# A nanobody at the helices and acidic loop of a monooxygenase

The starting design was a nanobody (VHH) set against an antibiotic biosynthesis monooxygenase from Bacteroidota. All structures and binding effects described here were computed, not measured.

Target sequence: MKKLTIVAKLKAQKGKESETRKALEALIPITLKEEGCLEYRLHVNTDNEGEFMFYENWTSHDLWQKHMNNTHLQDFVAKMDQFVDGDIDLSTWFEG

Starting nanobody, numbered sequentially along the chain: EVQLVESGGGLVQAGGSLRLSCVASGITFSKTRMAWYRQPPGNERDWVATIWNDLAFAADSVKGRFTVSRDNAKNTLYLQMNSLEPEDTATYYCWDSKHKIWGQGTLVTVSS

Structure prediction before any mutation:
Amino acid sequence: MKKLTIVAKLKAQKGKESETRKALEALIPITLKEEGCLEYRLHVNTDNEGEFMFYENWTSHDLWQKHMNNTHLQDFVAKMDQFVDGDIDLSTWFEG
Amino acid sequence: EVQLVESGGGLVQAGGSLRLSCVASGITFSKTRMAWYRQPPGNERDWVATIWNDLAFAADSVKGRFTVSRDNAKNTLYLQMNSLEPEDTATYYCWDSKHKIWGQGTLVTVSS
Repeated sequence: MKKLTIVAKLKAQKGKESETRKALEALIPITLKEEGCLEYRLHVNTDNEGEFMFYENWTSHDLWQKHMNNTHLQDFVAKMDQFVDGDIDLSTWFEG
Repeated sequence: EVQLVESGGGLVQAGGSLRLSCVASGITFSKTRMAWYRQPPGNERDWVATIWNDLAFAADSVKGRFTVSRDNAKNTLYLQMNSLEPEDTATYYCWDSKHKIWGQGTLVTVSS
């Protein structure tokens, strides 16, 4: 199995920056306890406090997909159109 | 101009199945986040299912019964609805998060 790196970038809707940050932060403690989660860190853009990025590392793609199907992710996905502006730019990477 | 057009709604008996389609024009929506919502009569729009980067998510109320999928070559999003119940009666809408647009809706009526 290859270690998987995830970069997920998103923007909050105007006026929803705090709500978005709270929703993203709530994912952190639960996700860090999941099997295969090596790293799960939220970043804020230095020029735009409403722009966020998750940097994640997982022991495998399969365990990351299991994470994406967990209840806390599904709850986030159910609500994210209410506070996230546009699309989430999600990419997957292997170490070169 | 981006347009989303839903189809496949209709009257169906409880326990039956329907497959909804949402055809996008003016864009290629391959790996974008797309969703189905529904609006029961006299109520607010509720999230039903999302497809995101080939991952599918569904609301608890429809999990196991409804499946979202897409065909990127046809620019078409699908919602397969099985084991329909009267509570599933609603207008179903397609949503494109990238362009922040809704389709016109397609009505599903489930009779007892």

The binder's CDR2 covered a largely hydrophobic, mostly helical surface: Thr50, Trp52, Leu55 and Phe57 lay over target Trp64, Met68, Gln74, Val77, Ile88 and Leu90. Nearby, binder Arg33, Tyr37 and Trp95 converged on target Asp81. From CDR3, Lys98 and Lys100 reached Asp87 and Asp85, respectively, in an acidic target loop. In the framework, Trp47 rested on target Ala78 and Lys63 hydrogen-bonded to target Gln74.

## CDR1 and the acidic patch

In round 1, Arg33Asp was predicted to be severely damaging. The arginine had lain against target Met80, formed a salt bridge with Asp81 and hydrogen-bonded to the Gly86 backbone. The variant could not be placed reliably. Aspartate probably lacked the reach for these contacts and brought a negative charge to an already acidic patch.

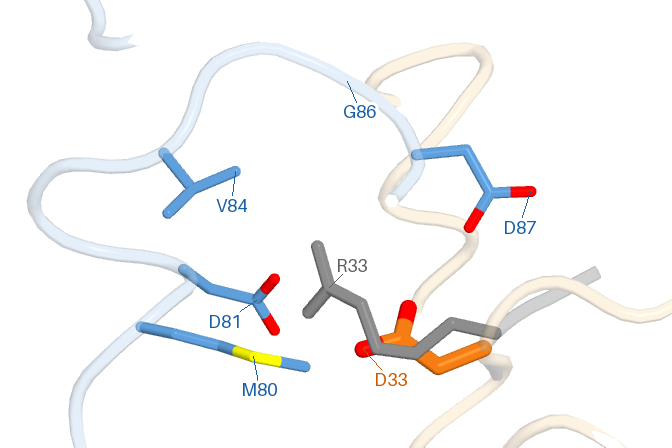
Arg33Asp laid onto the earlier pose near target Met80, Asp81 and Gly86, with the old side chain gray, the new one orange and target residues blue. Each close-up shows one of several predicted models, with close polar atoms joined by dashes; the description keeps to bonds found in a majority of the models.

Round 2 brought Thr32His, which was predicted to be advantageous. Threonine had only grazed target Asp87, whereas the larger histidine ring lay against it, and the backbone of binder Arg33 gained a hydrogen bond to the same aspartate. CDR1 seemed to fit the loop more closely, and His32 entered the working design.

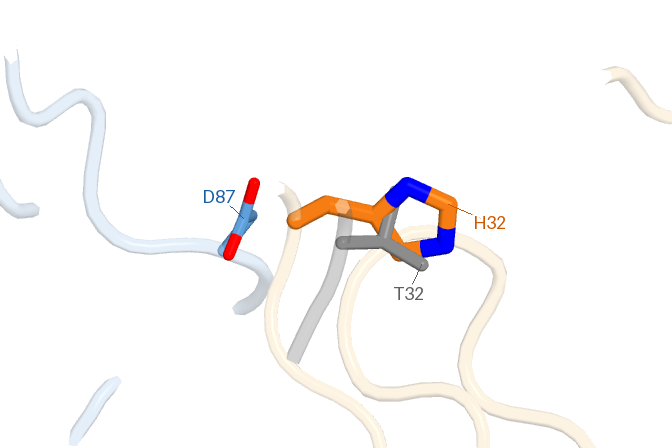
Thr32His beside target Asp87.

## CDR2, CDR3 and the target loop

Trp52Arg + Leu55Phe + Ser97Asn + Lys98Tyr, in round 3, was predicted to be very damaging. Binder Trp52 had covered target Met68, Ile88 and Leu90, and Leu55 had met Trp64, Gln65 and Met68, while the two CDR3 residues merely skimmed the acidic patch. No dependable pose emerged. A charged arginine among nonpolar side chains was a plausible cause, though the four mutations could not be separated.

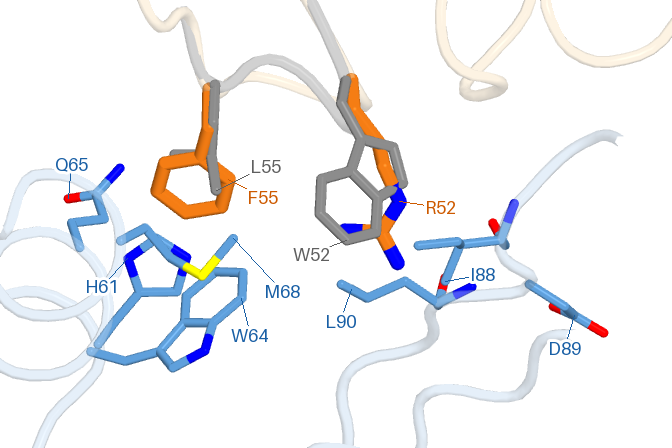
Trp52Arg + Leu55Phe overlaid on the earlier pose, with target Trp64, Met68, Ile88 and Leu90.

Round 4 tested Lys100Ser alone, and the predicted effect was heavily damaging. This CDR3 lysine had formed a salt bridge with target Asp85. Serine, short and uncharged, could offer no such pairing, which may explain why the binder's placement became uncertain.

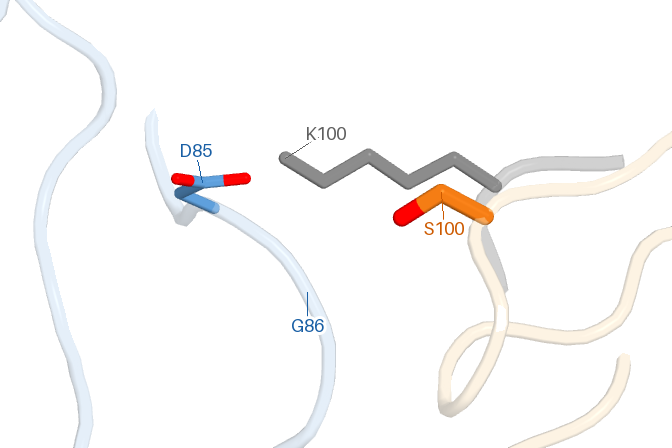
Lys100Ser near target Asp85 and Gly86.

Lys100Gly followed in round 5 and was also predicted to be severely damaging. It removed the side chain that had paired with target Asp85 and left no convincing pose. Glycine may have loosened CDR3, but the missing charge was the simpler explanation for both variants. Lys100 stayed.

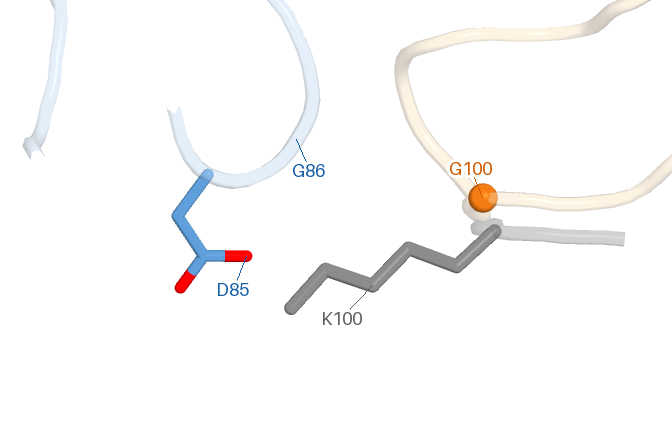
Lys100Gly near target Asp85 and Gly86.

## The helical face from Gln65 to Asp81

In round 6, Phe57Tyr was predicted to be advantageous. The CDR2 ring remained against target Gln74 and Val77 but traded its packing on Met68 for a hydrogen bond to that residue's backbone. Elsewhere, binder Tyr37 settled against target Asp81 and His32 drew away from Asp87. The added hydroxyl probably gave the ring a polar anchor, and Tyr57 was carried forward.

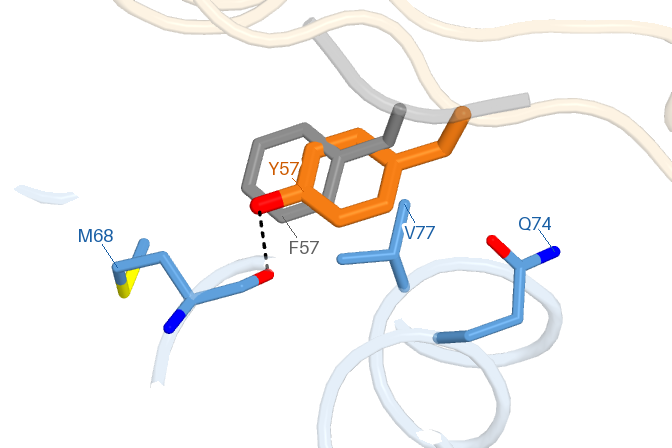
Phe57Tyr among target Met68, Gln74 and Val77.

Leu55Lys, the mutation of round 7, was predicted to be tolerated, with little net change. Leucine had touched target Met68; lysine instead lay along Gln65 and hydrogen-bonded to it. Binder His32 and Lys98 gained packing on target Asp87, while Lys100 lost its packing on Asp85. These exchanges apparently balanced, and the working design kept leucine.

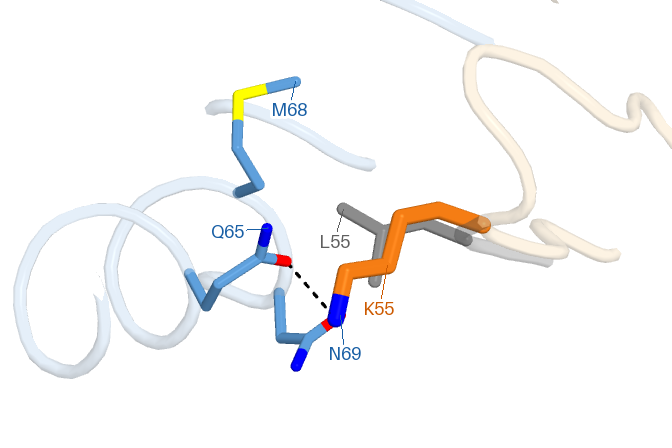
Leu55Lys with target Gln65, Met68 and Asn69.

For Arg33Tyr in round 8, the predicted effect was strongly damaging. Arginine had engaged target Met80, Asp81, Gly86 and Asp87, and the variant found no reliable placement. Tyrosine offered bulk and a hydrogen-bonding group, but like aspartate it lacked the positive charge that presumably suited Asp81.

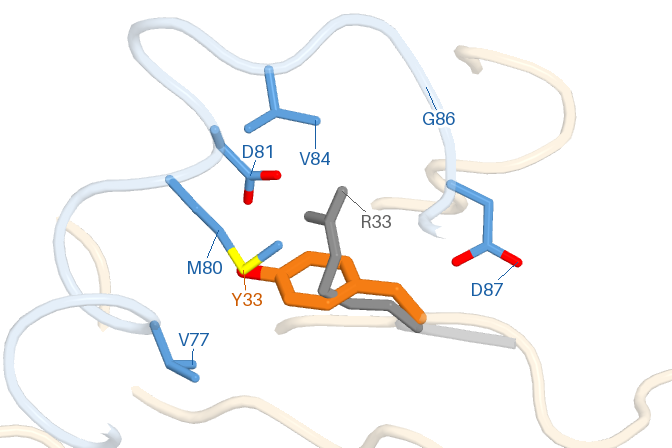
Arg33Tyr superimposed on the earlier pose near target Met80, Asp81, Gly86 and Asp87.

Round 9 combined Leu55Lys + Tyr57Val, a pair predicted to be highly damaging. Its pose was too uncertain to read. Because Lys55 alone had been tolerated, suspicion fell on Val57, by itself or with the lysine. Valine had neither the ring that covered target Gln74 and Val77 nor a hydroxyl to reach the Met68 backbone.

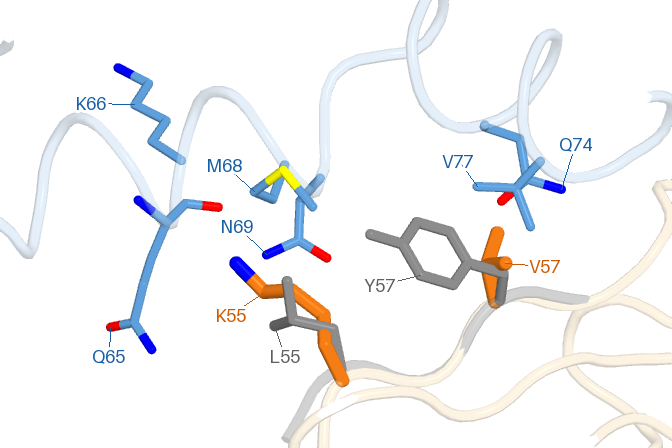
Leu55Lys + Tyr57Val laid onto the earlier pose, with target Gln65, Met68, Gln74 and Val77.

In round 10, Arg33Tyr + Trp52Phe + Tyr57Thr + Lys100Pro was predicted to be severely damaging. It removed the binder's salt-bridge partners for target Asp81 and Asp85 and shrank two side chains lying over Met68 and Val77. No trustworthy pose remained. Arg33Tyr had done comparable harm alone, so little could be learned about the other three.

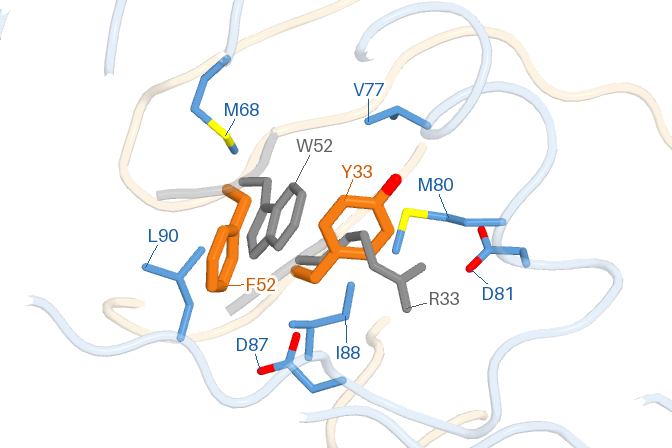
Arg33Tyr + Trp52Phe overlaid on the earlier pose, with target Met68, Met80, Asp81 and Ile88.

## CDR2 around Trp64 and Met68

Leu55Phe + Ala56Leu, in round 11, was predicted to be strongly advantageous. Where Leu55 had touched only target Met68, phenylalanine spread across Trp64, Gln65 and Met68. Binder Trp47 also gained packing on target Gln74 and Trp95 a hydrogen bond to Asp81, while Lys100 lost its packing on Asp85. Position 56 made no lasting target contact before or after. The broader aromatic surface was the likelier source of the gain, although Leu56 might have helped shape CDR2. Both joined the working design.

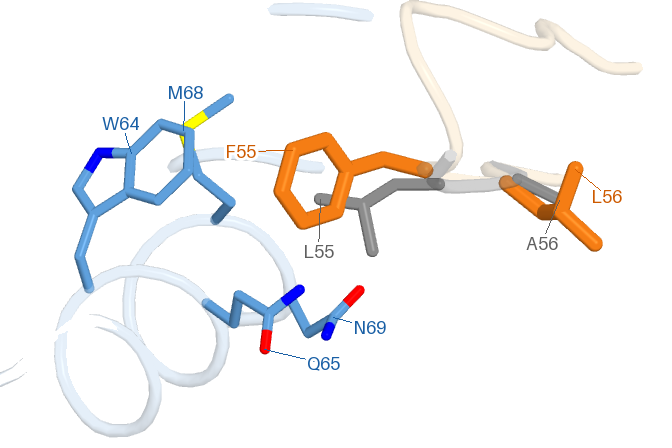
Leu55Phe + Ala56Leu beside target Trp64, Gln65, Met68 and Asn69.

Round 12 introduced Phe29Val + Trp52Leu + Ala58Tyr + Ser97Ala, predicted to be tolerated without clear benefit. Leu52 retained target Ile88 but gave up Met68, Val77 and Leu90. Position 29 stayed off the target, Tyr58 preserved a backbone hydrogen bond to Gln74, and Ala97 only brushed the loop. Binder Tyr57 picked up target Leu73, while Trp47, Trp95 and Lys100 shed contacts. The contacts did not explain why these losses cost so little. The set was not adopted.

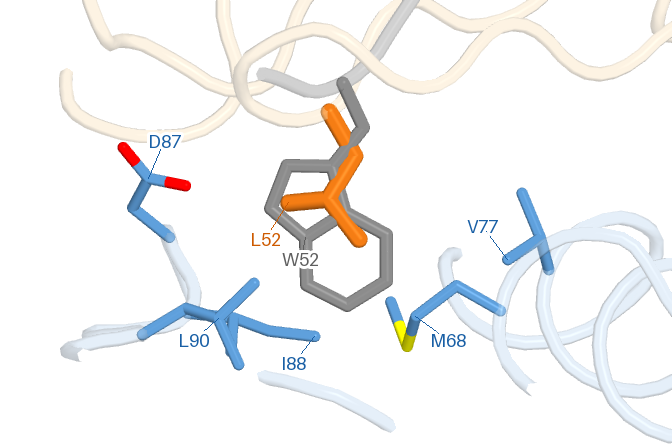
Trp52Leu with target Met68, Val77, Ile88 and Leu90.

The predicted effect of Arg33Gly + Thr50Val + Phe55Met + Ala58Asp, in round 13, was very damaging. The mutations removed the arginine at target Asp81 and the ring at Trp64, and altered the residues facing Val77 and Gln74. The binder could no longer be positioned with confidence. Given the earlier single mutations, losing Arg33 was probably enough.

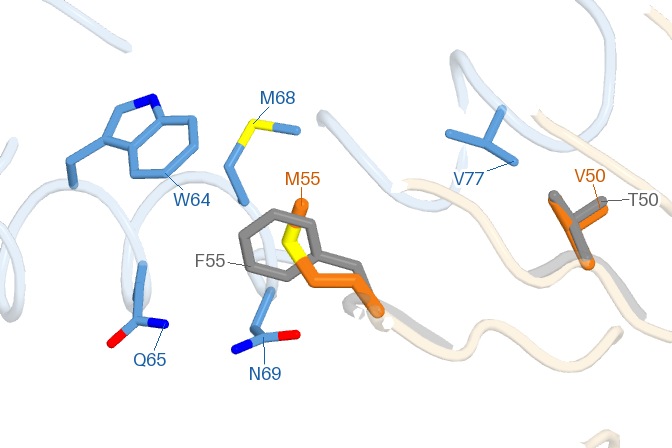
Thr50Val + Phe55Met superimposed on the earlier pose, with target Trp64, Gln65, Met68 and Val77.

## The CDR2 rim and the Asp87 loop

Asp54Glu was predicted to be neutral in round 14. Neither acidic side chain held a consistent contact with the target, so the extra methylene apparently had little to act on. Binder Trp47 slipped off target Gln74 at no evident cost, and the working design was unchanged.

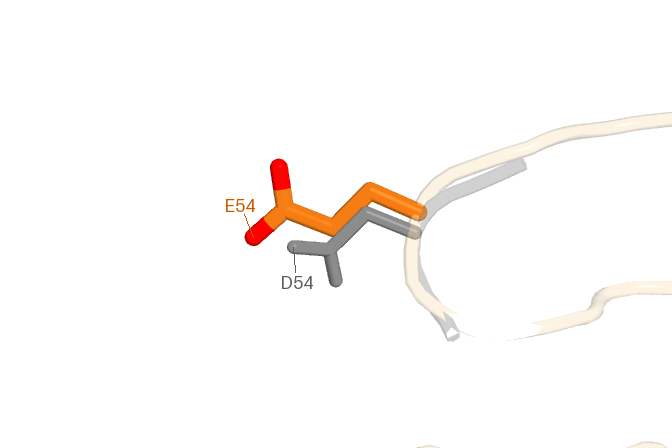
Asp54Glu, with no target residue near enough to be drawn.

In round 15, Asn53Arg + Asp54Glu + Ala58Tyr + Ser97Ala was predicted to be advantageous. Two previously unengaged CDR2 positions now reached the target: Arg53 lay against the strand residue Leu90 and hydrogen-bonded to its backbone, and Glu54 hydrogen-bonded to Gln65. In CDR3, Ala97 replaced serine's glancing contact with packing on target Asp87 and a hydrogen bond between their backbones. Position 58 and binder Trp47 both lost contact with target Gln74. Only Arg53 had not already appeared in a neutral round, which suggested a role for it, but the mutations may have worked jointly. All four were kept.

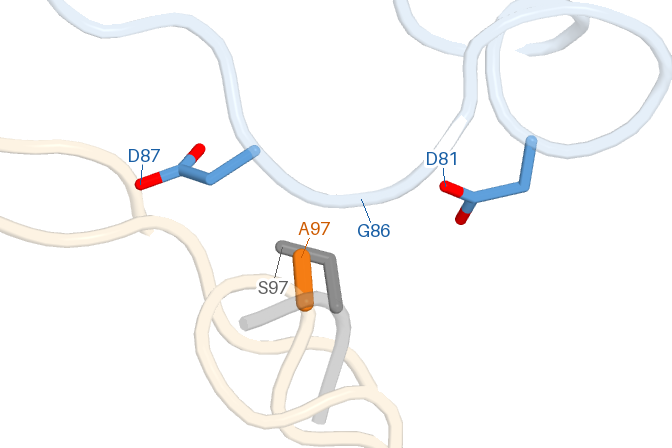
Ser97Ala beside target Asp81, Gly86 and Asp87.

Arg33Lys + Phe55Leu, in round 16, was predicted to be strongly damaging. Lysine preserved the contact with target Met80, the Asp81 salt bridge and the main-chain hydrogen bond to Asp87, but lost arginine's salt bridge to Asp87 and its bond to the Gly86 backbone. A single amine probably could not span the partners reached by the broad guanidinium group. Leu55 meanwhile kept target Met68 but let go of Trp64 and Gln65. Either mutation could have contributed, and neither was retained.

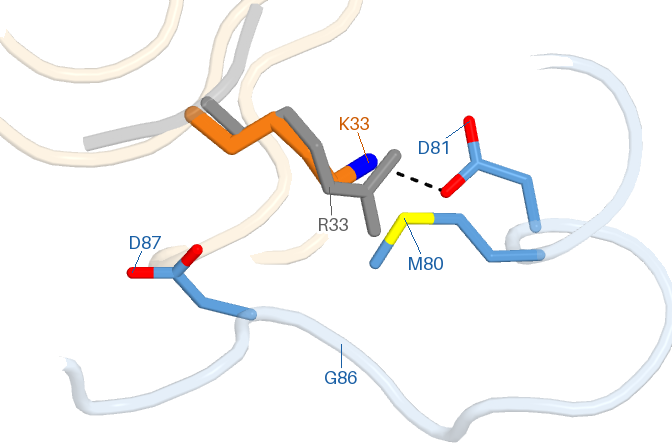
Arg33Lys with target Met80, Asp81, Gly86 and Asp87.

## The whole interface

The best design came from round 15 and carried Thr32His + Asn53Arg + Asp54Glu + Leu55Phe + Ala56Leu + Phe57Tyr + Ala58Tyr + Ser97Ala. Its interface was modelled with confidence, and it was predicted to bind far better than the starting nanobody.

Final sequence: EVQLVESGGGLVQAGGSLRLSCVASGITFSKHRMAWYRQPPGNERDWVATIWREFLYYADSVKGRFTVSRDNAKNTLYLQMNSLEPEDTATYYCWDAKHKIWGQGTLVTVSS

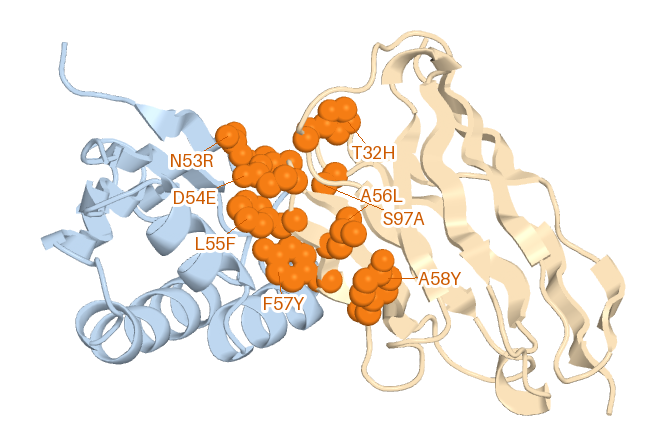
The final complex, with the target pale blue, the binder pale orange and side chains that differ from the start as orange spheres.

The predictions favored a binder that met the target's acidic patch with long, positive side chains: arginine at 33 for Asp81, Gly86 and Asp87, and lysine at 100 for Asp85. Histidine at 32 helped beside the same loop. On the helical face they favored aromatic rings, with tyrosine at 57 to cover Gln74 and Val77 and bond to the Met68 backbone, and phenylalanine at 55, accompanied by Leu56, to span Trp64, Gln65 and Met68. Binder Arg53, Glu54, Tyr58 and Ala97 were favored as a group that added hydrogen bonds to the target's strand, helix and loop.

Binder Trp52 bridged the nonpolar surface, although leucine was tolerated there in one combination. The predictions argued most clearly against removing the positive charge at 33 or 100. On the weaker evidence of combined mutations, they also disfavored lysine at 33, arginine at 52 and a small side chain at 57.